Nanobody mutations at the surface of an NHL repeat protein

The target is an NHL repeat containing protein-like protein from Bdelloidea, possibly a single domain of it.

Target sequence: MPECRVTWTSRITQLAYPYGFTFDSSSNSLLIANAQTNNIVRWVLGASNWTLVIGSPTGSSGNTSTLLSHPIGITLDPMGNIYVADSQNHRIQFFFAGQSNGTTIAGVTGSPGTSQSQLNTPCWVIVDNQLNLYISDFSNNRVQFFSHS

Starting nanobody, numbered sequentially along the chain: QVQLVESGGGLVQAGGSLRLSCAVSGRTSSIIAIGWFRQAPGKEREFVAGILWTIGLTYVADSAKGRFTISRDNAKNSVYLQMDSLKPEDTALYYCAAGTKDGLDELLRASGYDYWGQGTQVTVSS

Computed backbone of the complex, before any changes:
């Protein structure tokens, strides 16, 4: 199921790249989705260490509002809110800036499928200038769209 | 502690439009989502459209996609359902509901909602 990845090939395994990241210009930092350790970390440019933002500090997966399973895609909106493609939970999680407790905004947790409310292994998420949501519903071979009001 | 009052229902010809309003009051800080549901005689209450209260993302049932639009007026604490291209099958009692539970699966089900309005009747004649 690594089809969501574009570049992390076995030929450069010693570089061990995470699946997805996004830049947060407001804090001069990267947000990084760690698919293998089931968490989101922040690395402030120039810092010596990362800080945990979302998910398990021990790398445990889960399907609760605070846990993730194989997160791949990550993006921000202009308010600093975080959107995560929580791939093996078949959902998109939304986190208000500074919060580790999320809301499911697309998909049905743990229930992959093809209905309009379900996703199957989503791998990336994009938010446009109007805060509309675009999702790679990868195993369903479609892009889902949800409008913002 | 949340109160919901629907308005805007009535009789309309097929192909016509109606705008339903839901006035939300009380302790709104706990609200995750507002949903519109409908119930035709002899049927179970079904999801029509929903909006995440603070986040603003909207969701519309397949049967209403392209015809119904849900929106929110933050200044008035009101949620609207614009219903266009109405069909006789849309005839039902329409309810506004507020949910405090997390999760999209809860948003799509009546059991995910804790507070309900009285309903407003929509009747579409052929």
């Amino acid at each position: 199921m690594p089809e969501c990845r574009v570049t992390w090939t076995s030929r450069i395994t010693q570089l061990a790249y995470p699946y997805g990241f996004t830049f947060d210009s407001s804090s001069n930092s990267l947000l990084i989705a760690n698919a293998q350790t089931n968490n989101i970390v922040r690395w402030v440019l120039g810092a010596s260490n990362w800080t945990l933002v979302i998910g398990s500090p021990t790398g445990s997966s889960g399907n609760t509002s605070t846990l993730l399973s194989h997160p791949i895609g990550i993006t921000l909106d202009p308010m600093g809110n975080i959107y995560v493609a929580d791939s093996q939970n078949h959902r998109i999680q939304f986190f208000f800036a500074g919060q580790s407790n999320g809301t499911t905004i697309a998909g049905v947790t743990g229930s992959p499928g093809t209905s309009q409310s379900q996703l199957n292994t989503p791998c990336w998420v994009i938010v446009d200038n109007q805060l509309n949501l675009y999702i790679s519903d990868f195993s369903n071979n479609r892009v889902q769209f949800f409008s913002h009001s | 502690q949340v109160q919901l009052v629907e308005s805007g229902g009535g009789l309309v010809q097929a192909g016509g439009s109606l705008r339903l309003s839901c006035a939300v009051s009380g302790r709104t800080s706990s609200i995750i989502a507002i949903g519109w549901f409908r119930q035709a005689p002899g049927k179970e209450r079904e999801f029509v459209a929903g909006i995440l209260w603070t986040i603003g993302l909207t969701y519309v049932a397949d049967s209403a996609k392209g015809r119904f639009t849900i929106s929110r007026d933050n200044a008035k604490n009101s949620v609207y359902l614009q219903m266009d291209s109405l069909k006789p099958e849309d005839t039902a009692l329409y309810y506004c509901a507020a949910g405090t539970k997390d999760g999209l699966d809860e948003l799509l089900r009546a059991s995910g909602y804790d507070y309900w309005g009285q309903g407003t009747q929509v009747t579409v004649s052929s």

All structures and outcomes here are computed predictions, and none has been tested by experiment.

1. The mutation L104F enlarges a CDR3 side chain of the binder. In the starting design, which serves as the first reference, Leu104 rests against Ala106 and Gly107 of the target. If this mutation were made, binding would probably be improved. Phe104 keeps those contacts and extends to the target's Thr104, Ile105, Ser117 and Phe146. Elsewhere, the binder's Ile55 reaches target Phe96, while its Asp102 gives up a hydrogen bond to the backbone of target Thr104. The broad ring presumably buries enough extra surface to outweigh that loss. This mutant becomes the reference.

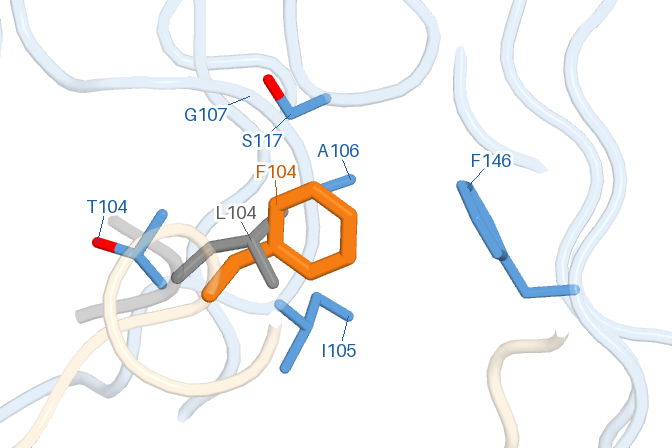
L104F among target residues Thr104, Ile105, Ala106, Gly107, Ser117 and Phe146, with the old side chain in gray, the new one in orange and the target in blue. These views use one predicted model apiece and draw its polar contacts as dashes; some don't hold up in repeat predictions, and the text doesn't count them.

2. S29F places an aromatic ring in the binder's CDR1, where Ser29 has no lasting contact with the target. The complex formed by this mutant is likely no different in strength from that of the reference. Phe29 finds no stable partner either, and a hydrophobic side chain can add little when there is nothing to bury it against. Ser29 is retained.

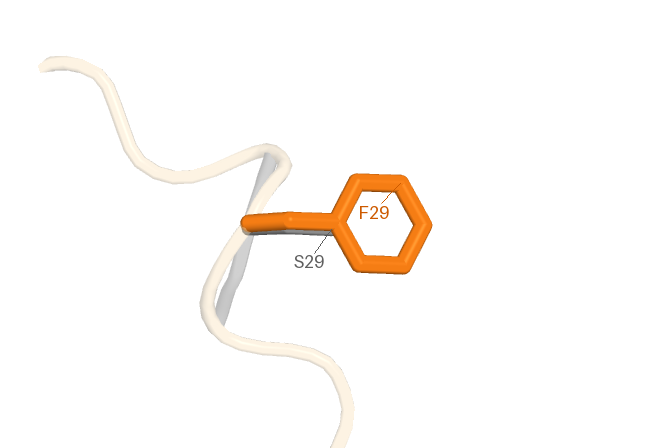
S29F, with no target residue near enough to be drawn.

3. G56S adds a small side chain in CDR2, where the binder's Gly56 forms a main-chain hydrogen bond with the backbone of target Ser149. Carrying G56S, the nanobody is probably a much weaker binder than the reference. No reliable bound arrangement emerges, so the contacts of the serine cannot be read. Glycine can adopt backbone angles that are costly for other residues, and it fits where there is no room for a side chain. Either property could be needed for this loop to meet Ser149. The glycine stays.

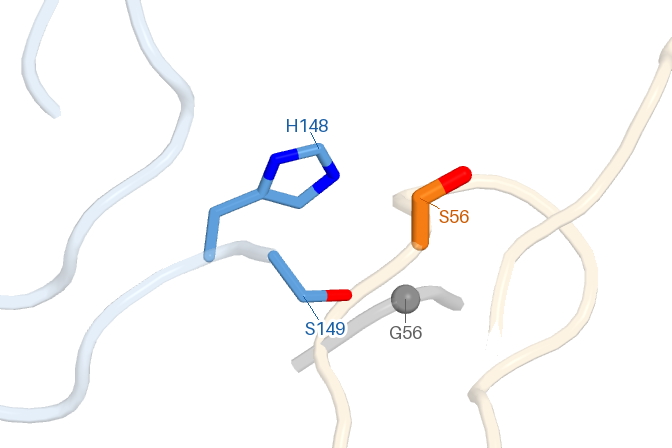
G56S beside target residues His148 and Ser149.

4. This mutant combines T58I in CDR2 with F104Y in CDR3. The binder's Thr58 pairs with target Ser147 backbone to backbone, and its hydroxyl bonds to both the main chain and the side chain of that serine. Phe104 covers the target from Thr104 to Gly107, along with Ser117 and Phe146. The predicted change in binding is a large decrease, and the mutant cannot be placed on the target with confidence. Isoleucine removes a bonded hydroxyl, while tyrosine brings a hydroxyl to a site that may have no partner for it. Their effects cannot be separated, and neither is kept.

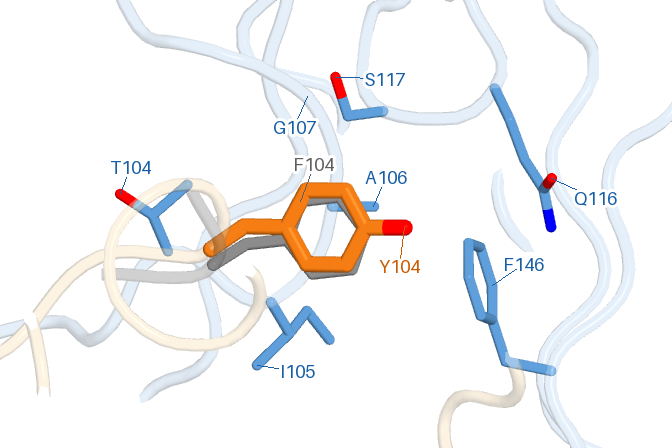
F104Y with target residues Thr104, Ile105, Ala106, Gly107, Gln116, Ser117 and Phe146.

5. F104I and L108F exchange aromatic and aliphatic character at two positions in CDR3. In the reference, Phe104 spans the patch around target Ile105 and Ala106, and Leu108 touches only target Ser117. The expected consequence is strengthened binding. Ile104 covers less ground, meeting the target's Ile105, Ala106 and Gly107, while Phe108 lies against both Gln116 and Ser117. The binder's framework residue Arg72 gains a hydrogen bond to the backbone of target Ser149, and its Ile55 loses touch with Phe96. The loop may sit better with its ring at position 108, although neither mutation can be credited alone. Both enter the reference.

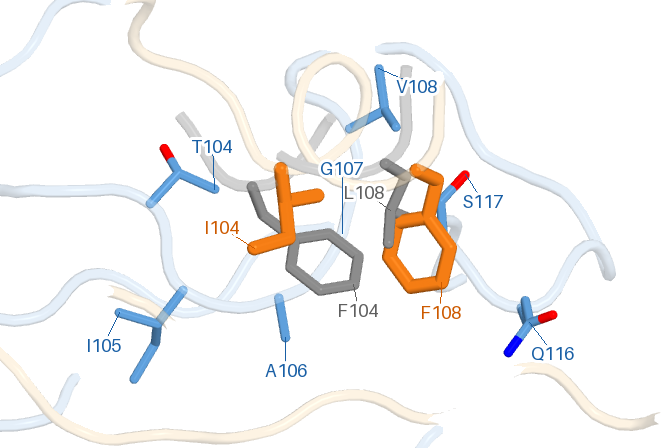
F104I and L108F with target residues Thr104 to Val108, Gln116 and Ser117.

6. I51A in CDR2 and F108G in CDR3 both cut back hydrophobic side chains of the binder. Ile51 only grazes target Ser149, whereas Phe108 covers Gln116 and Ser117. If these mutations were made, binding would probably be severely compromised. The mutant has no dependable position on the target. Glycine removes the ring and may make CDR3 more mobile. Position 51 usually points into the nanobody's own core, so alanine might also weaken the support beneath CDR2. Either could be responsible, and the reference is unchanged.

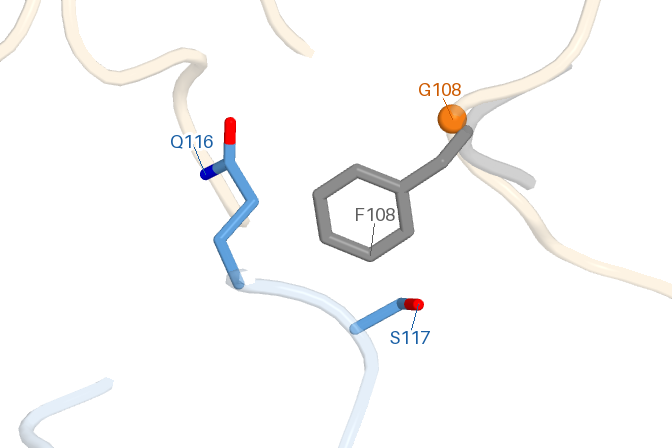
F108G near target Gln116 and Ser117, with the mutant laid onto the pose of the reference.

7. T58V replaces the hydroxyl of the binder's Thr58, which is hydrogen bonded to target Ser147, with a methyl group of similar size. The resulting complex is likely looser than that of the reference. Val58 preserves the backbone pairing and still touches Ser147, but the side-chain hydrogen bonds are gone. The binder's Asp62 also makes less contact with target Gln116. Because valine has nearly the shape of threonine, the comparison suggests that the hydroxyl itself matters. Thr58 is kept.

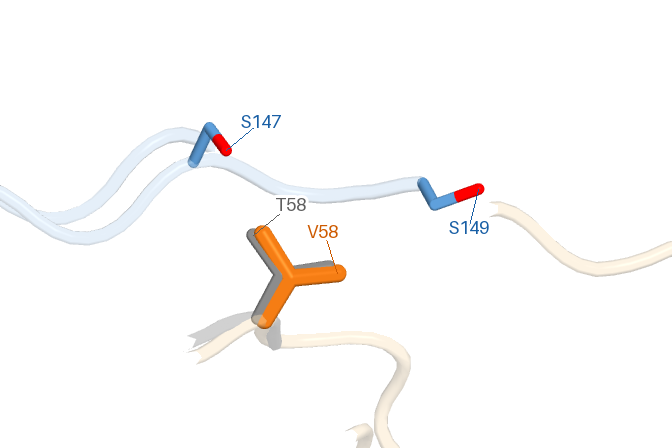
T58V next to target residues Ser147 and Ser149.

8. T58K puts a long, positively charged side chain at the same binder position, in place of the short hydroxyl group that engages target Ser147. With this mutation, the nanobody is probably a far weaker binder than the reference. Lys58 keeps the backbone pairing and stretches along the target's Ser147, His148 and Ser149 without forming side-chain hydrogen bonds. The binder's Arg72 loses its bonds to Ser149, and its Leu57 no longer meets His148. Lysine seems to forfeit the close polar fit of threonine and to disturb its neighbors as well, despite touching more of the target. It is not adopted.

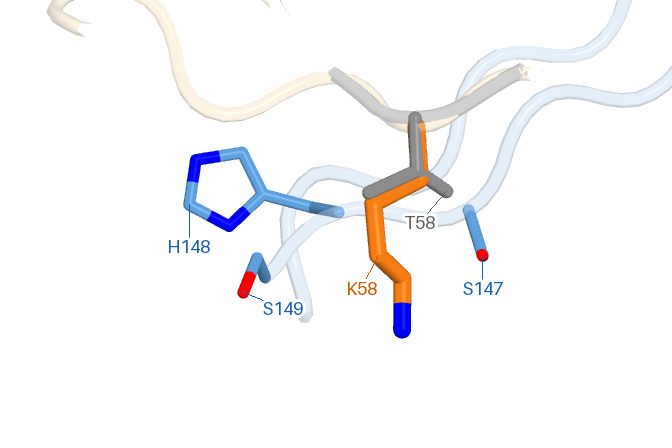
T58K alongside target residues Ser147, His148 and Ser149.

9. I55T makes a CDR2 side chain smaller and more polar. The binder's Ile55 lies against target Phe94 and Thr103, and its backbone forms a hydrogen bond to His148. The computed effect on binding is a decrease. Thr55 retains Phe94 and the backbone bond but no longer reaches Thr103. The binder's Leu57 also parts from His148, and its Arg72 loses the bond to the backbone of Ser149. The site probably favors the larger nonpolar surface of isoleucine, which remains in place.

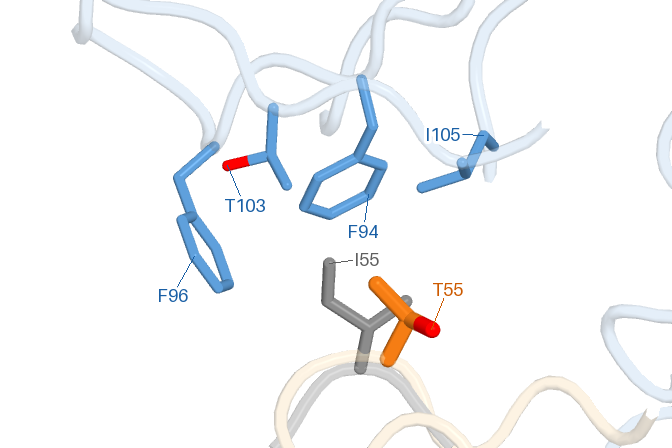
I55T with target residues Phe94, Phe96, Thr103 and Ile105.

10. T54K and Y59L alter CDR2 together. The binder's Thr54 has only a marginal contact with target Phe96, while Tyr59 bonds to the backbone of target Ile105 and leans on Phe146. The predicted consequence is greatly weakened binding, with no well-defined complex to inspect. Leucine cannot supply the hydrogen bond made by the tyrosine hydroxyl, and lysine may bring a charge close to a nonpolar ring. The loss cannot be assigned to one of them, and both are discarded.

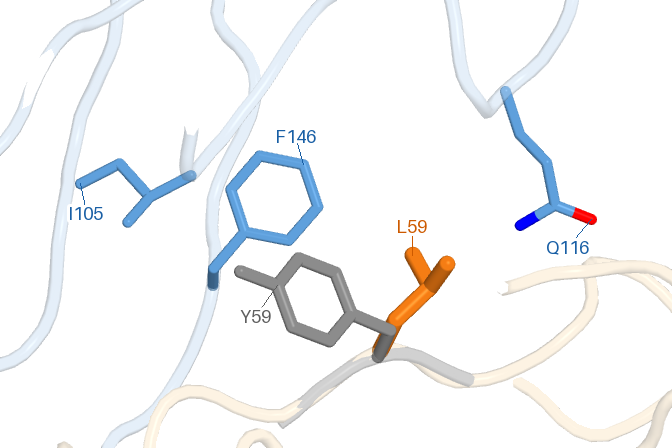
Y59L near target Ile105, Gln116 and Phe146, with the mutant superimposed on the pose of the reference.

11. L57Y introduces a phenolic ring in CDR2, where the binder's Leu57 sits among target Ile105, Leu133, Phe146 and His148. If this mutation were made, binding would probably be enhanced. Tyr57 loses Phe146 but keeps the other neighbors, adds contact with target Tyr83, and forms hydrogen bonds to Tyr83 and the backbone of Leu131. The binder's Ile55 also picks up target Phe96 and Ile105. The site appears to be a largely hydrophobic pocket with polar groups beyond the reach of leucine, and tyrosine can satisfy both parts. This mutant becomes the reference.

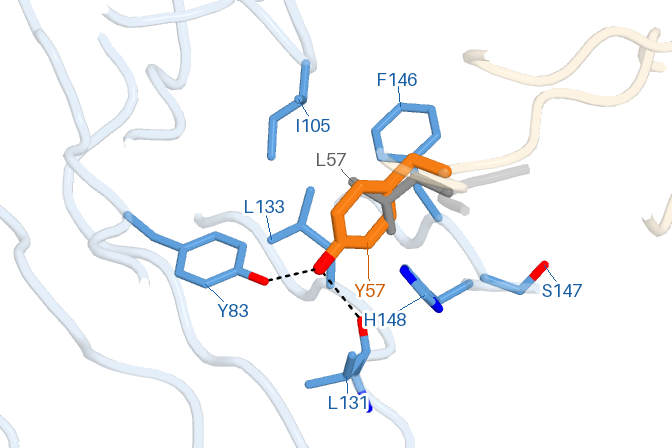
L57Y among target residues Tyr83, Ile105, Leu131, Leu133, Phe146, Ser147 and His148.

12. Y59R substitutes a flexible, charged side chain for the binder's Tyr59, which bonds to the backbone of target Ile105 and touches Phe146. The mutant complex is likely less tight than that of the reference. Arg59 reproduces both interactions, so its own contacts do not explain the result. Nearby, the binder's Thr58 loses its bond to the side chain of Ser147, and Asp62 loses its backbone bond to target Gln116. The rigid tyrosine may hold this stretch of the binder in position better than arginine does, and it is retained.

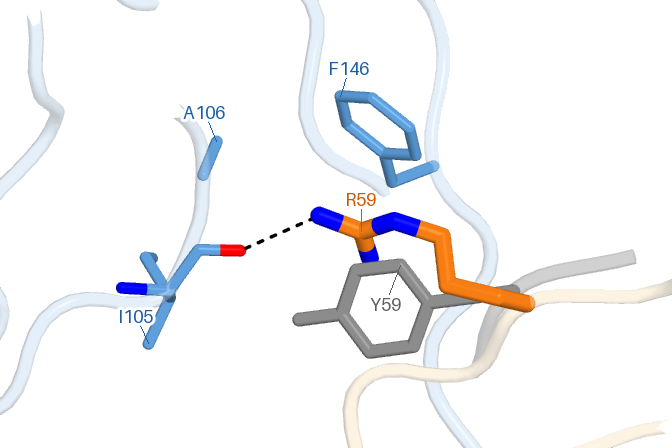
Y59R with target residues Ile105, Ala106 and Phe146.

13. Y59F keeps the ring of the binder's Tyr59, which contacts target Phe146, and removes the hydroxyl that bonds to the backbone of Ile105. Carrying Y59F, the nanobody is probably a weaker binder than the reference. Phe59 still meets Phe146 but cannot form the hydrogen bond, and the binder's Thr58 again loses its link to the Ser147 side chain. Taken with the arginine mutant, this suggests that position 59 needs the ring and the hydrogen bond donor together. Tyr59 stays.

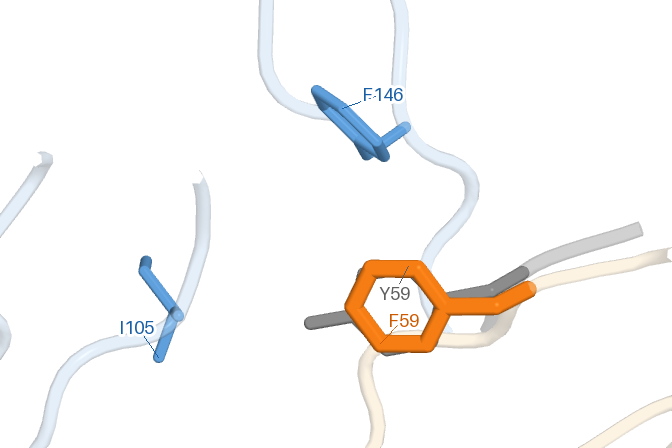
Y59F beside target residues Ile105 and Phe146.

14. T58V is now paired with D105E in CDR3. The binder's Thr58 is hydrogen bonded to target Ser147, and its Asp105 rests against target Val108. The predicted change in binding is a decrease. Val58 again keeps the backbone pairing without the side-chain bonds, and Glu105 touches Val108 as aspartate did. The binder's Ile104 trades target Ala106 and Ser117 for Gly107, and its Asp62 loses the backbone bond to Gln116. Since T58V alone was unfavorable in an earlier reference, it may account for the result, and the glutamate offers no evident rescue. Neither is carried forward.

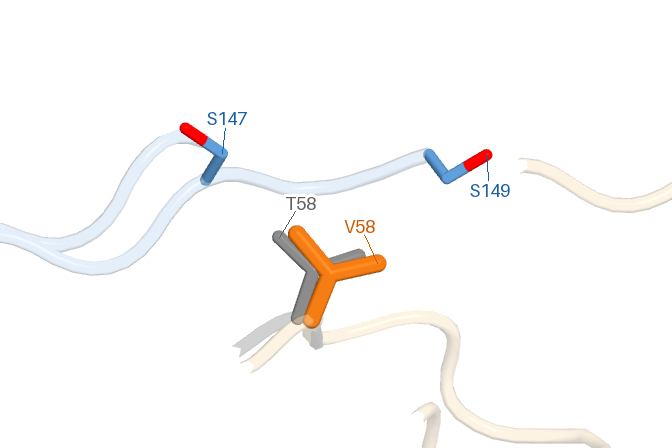
The T58V mutation of this mutant, near target Ser147 and Ser149.

15. L52Y enlarges a CDR2 residue of the binder, Leu52, that lies against target Ile105. The expected consequence is weakened binding. Tyr52 keeps that contact and adds a hydrogen bond to the backbone of target Thr104, while the binder's Ile104 gains contact with Gly107. These changes do not explain the loss. The ring may fit less comfortably than leucine, or the new bond may not repay the cost of stripping water from its partners. Leu52 is kept.

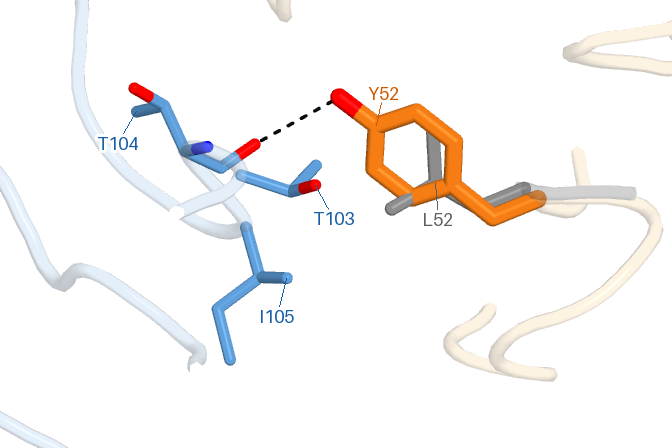
L52Y with target residues Thr103, Thr104 and Ile105.

16. I55D and T58Q change two CDR2 residues. The binder's Ile55 contacts target Phe94, Phe96, Thr103 and Ile105, with a backbone bond to His148, and Thr58 is hydrogen bonded to Ser147. If both mutations were made, binding would probably be greatly impaired. No trustworthy placement on the target is found. Aspartate would put a charge in a mostly nonpolar site, and glutamine, though polar, may be too long to bond as threonine does. Both explanations agree with the single mutants at these positions, but their shares are unknown. The reference stands.

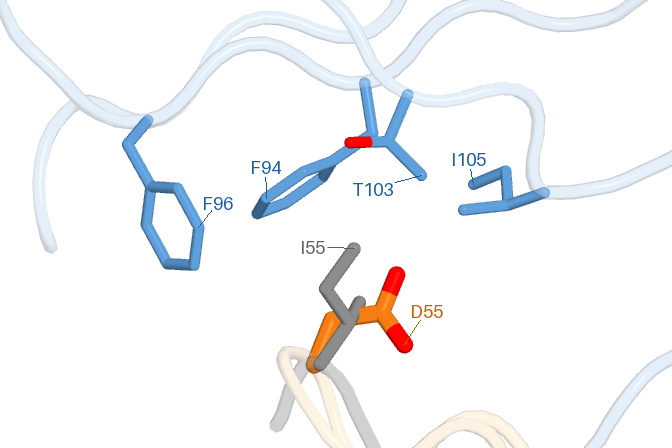
I55D near target Phe94, Phe96, Thr103 and Ile105, with the mutant laid onto the pose of the reference.

The best design is mutant 11, which differs from the start by L57Y, L104I and L108F. It is predicted to bind far better than the starting nanobody, and its interface is modelled with confidence.

Final sequence: QVQLVESGGGLVQAGGSLRLSCAVSGRTSSIIAIGWFRQAPGKEREFVAGILWTIGYTYVADSAKGRFTISRDNAKNSVYLQMDSLKPEDTALYYCAAGTKDGIDELFRASGYDYWGQGTQVTVSS

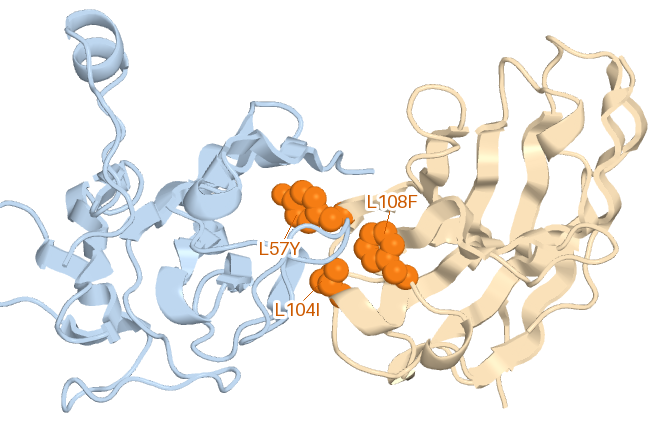
The whole final complex, with the target in pale blue, the binder in pale orange and the side chains that differ from the start as orange spheres.

The predictions favor a binder whose CDR2 carries most of the interface, following the target's backbone from Ser147 to Ser149 with support from framework Arg72. They favor glycine at binder position 56 and the short hydroxyl side chain of threonine at 58. Tyrosine suits position 57, where it fills the pocket by target Ile105 and Leu133 and bonds to Tyr83 and Leu131. It also suits position 59, where it joins contact with Phe146 to a bond with the Ile105 backbone. Aliphatic side chains are preferred at 52 and 55, facing target Ile105 and the patch around Phe94.

In CDR3, the favored combination is a hydrophobic residue at binder position 104, over target Ile105 and Ala106, and an aromatic ring at 108, over Gln116 and Ser117. The predictions argue against adding a side chain at 56, losing the hydroxyl at 58, replacing Tyr59, making position 55 polar or putting tyrosine at 52. Added bulk at 29, away from the target, brings no expected gain.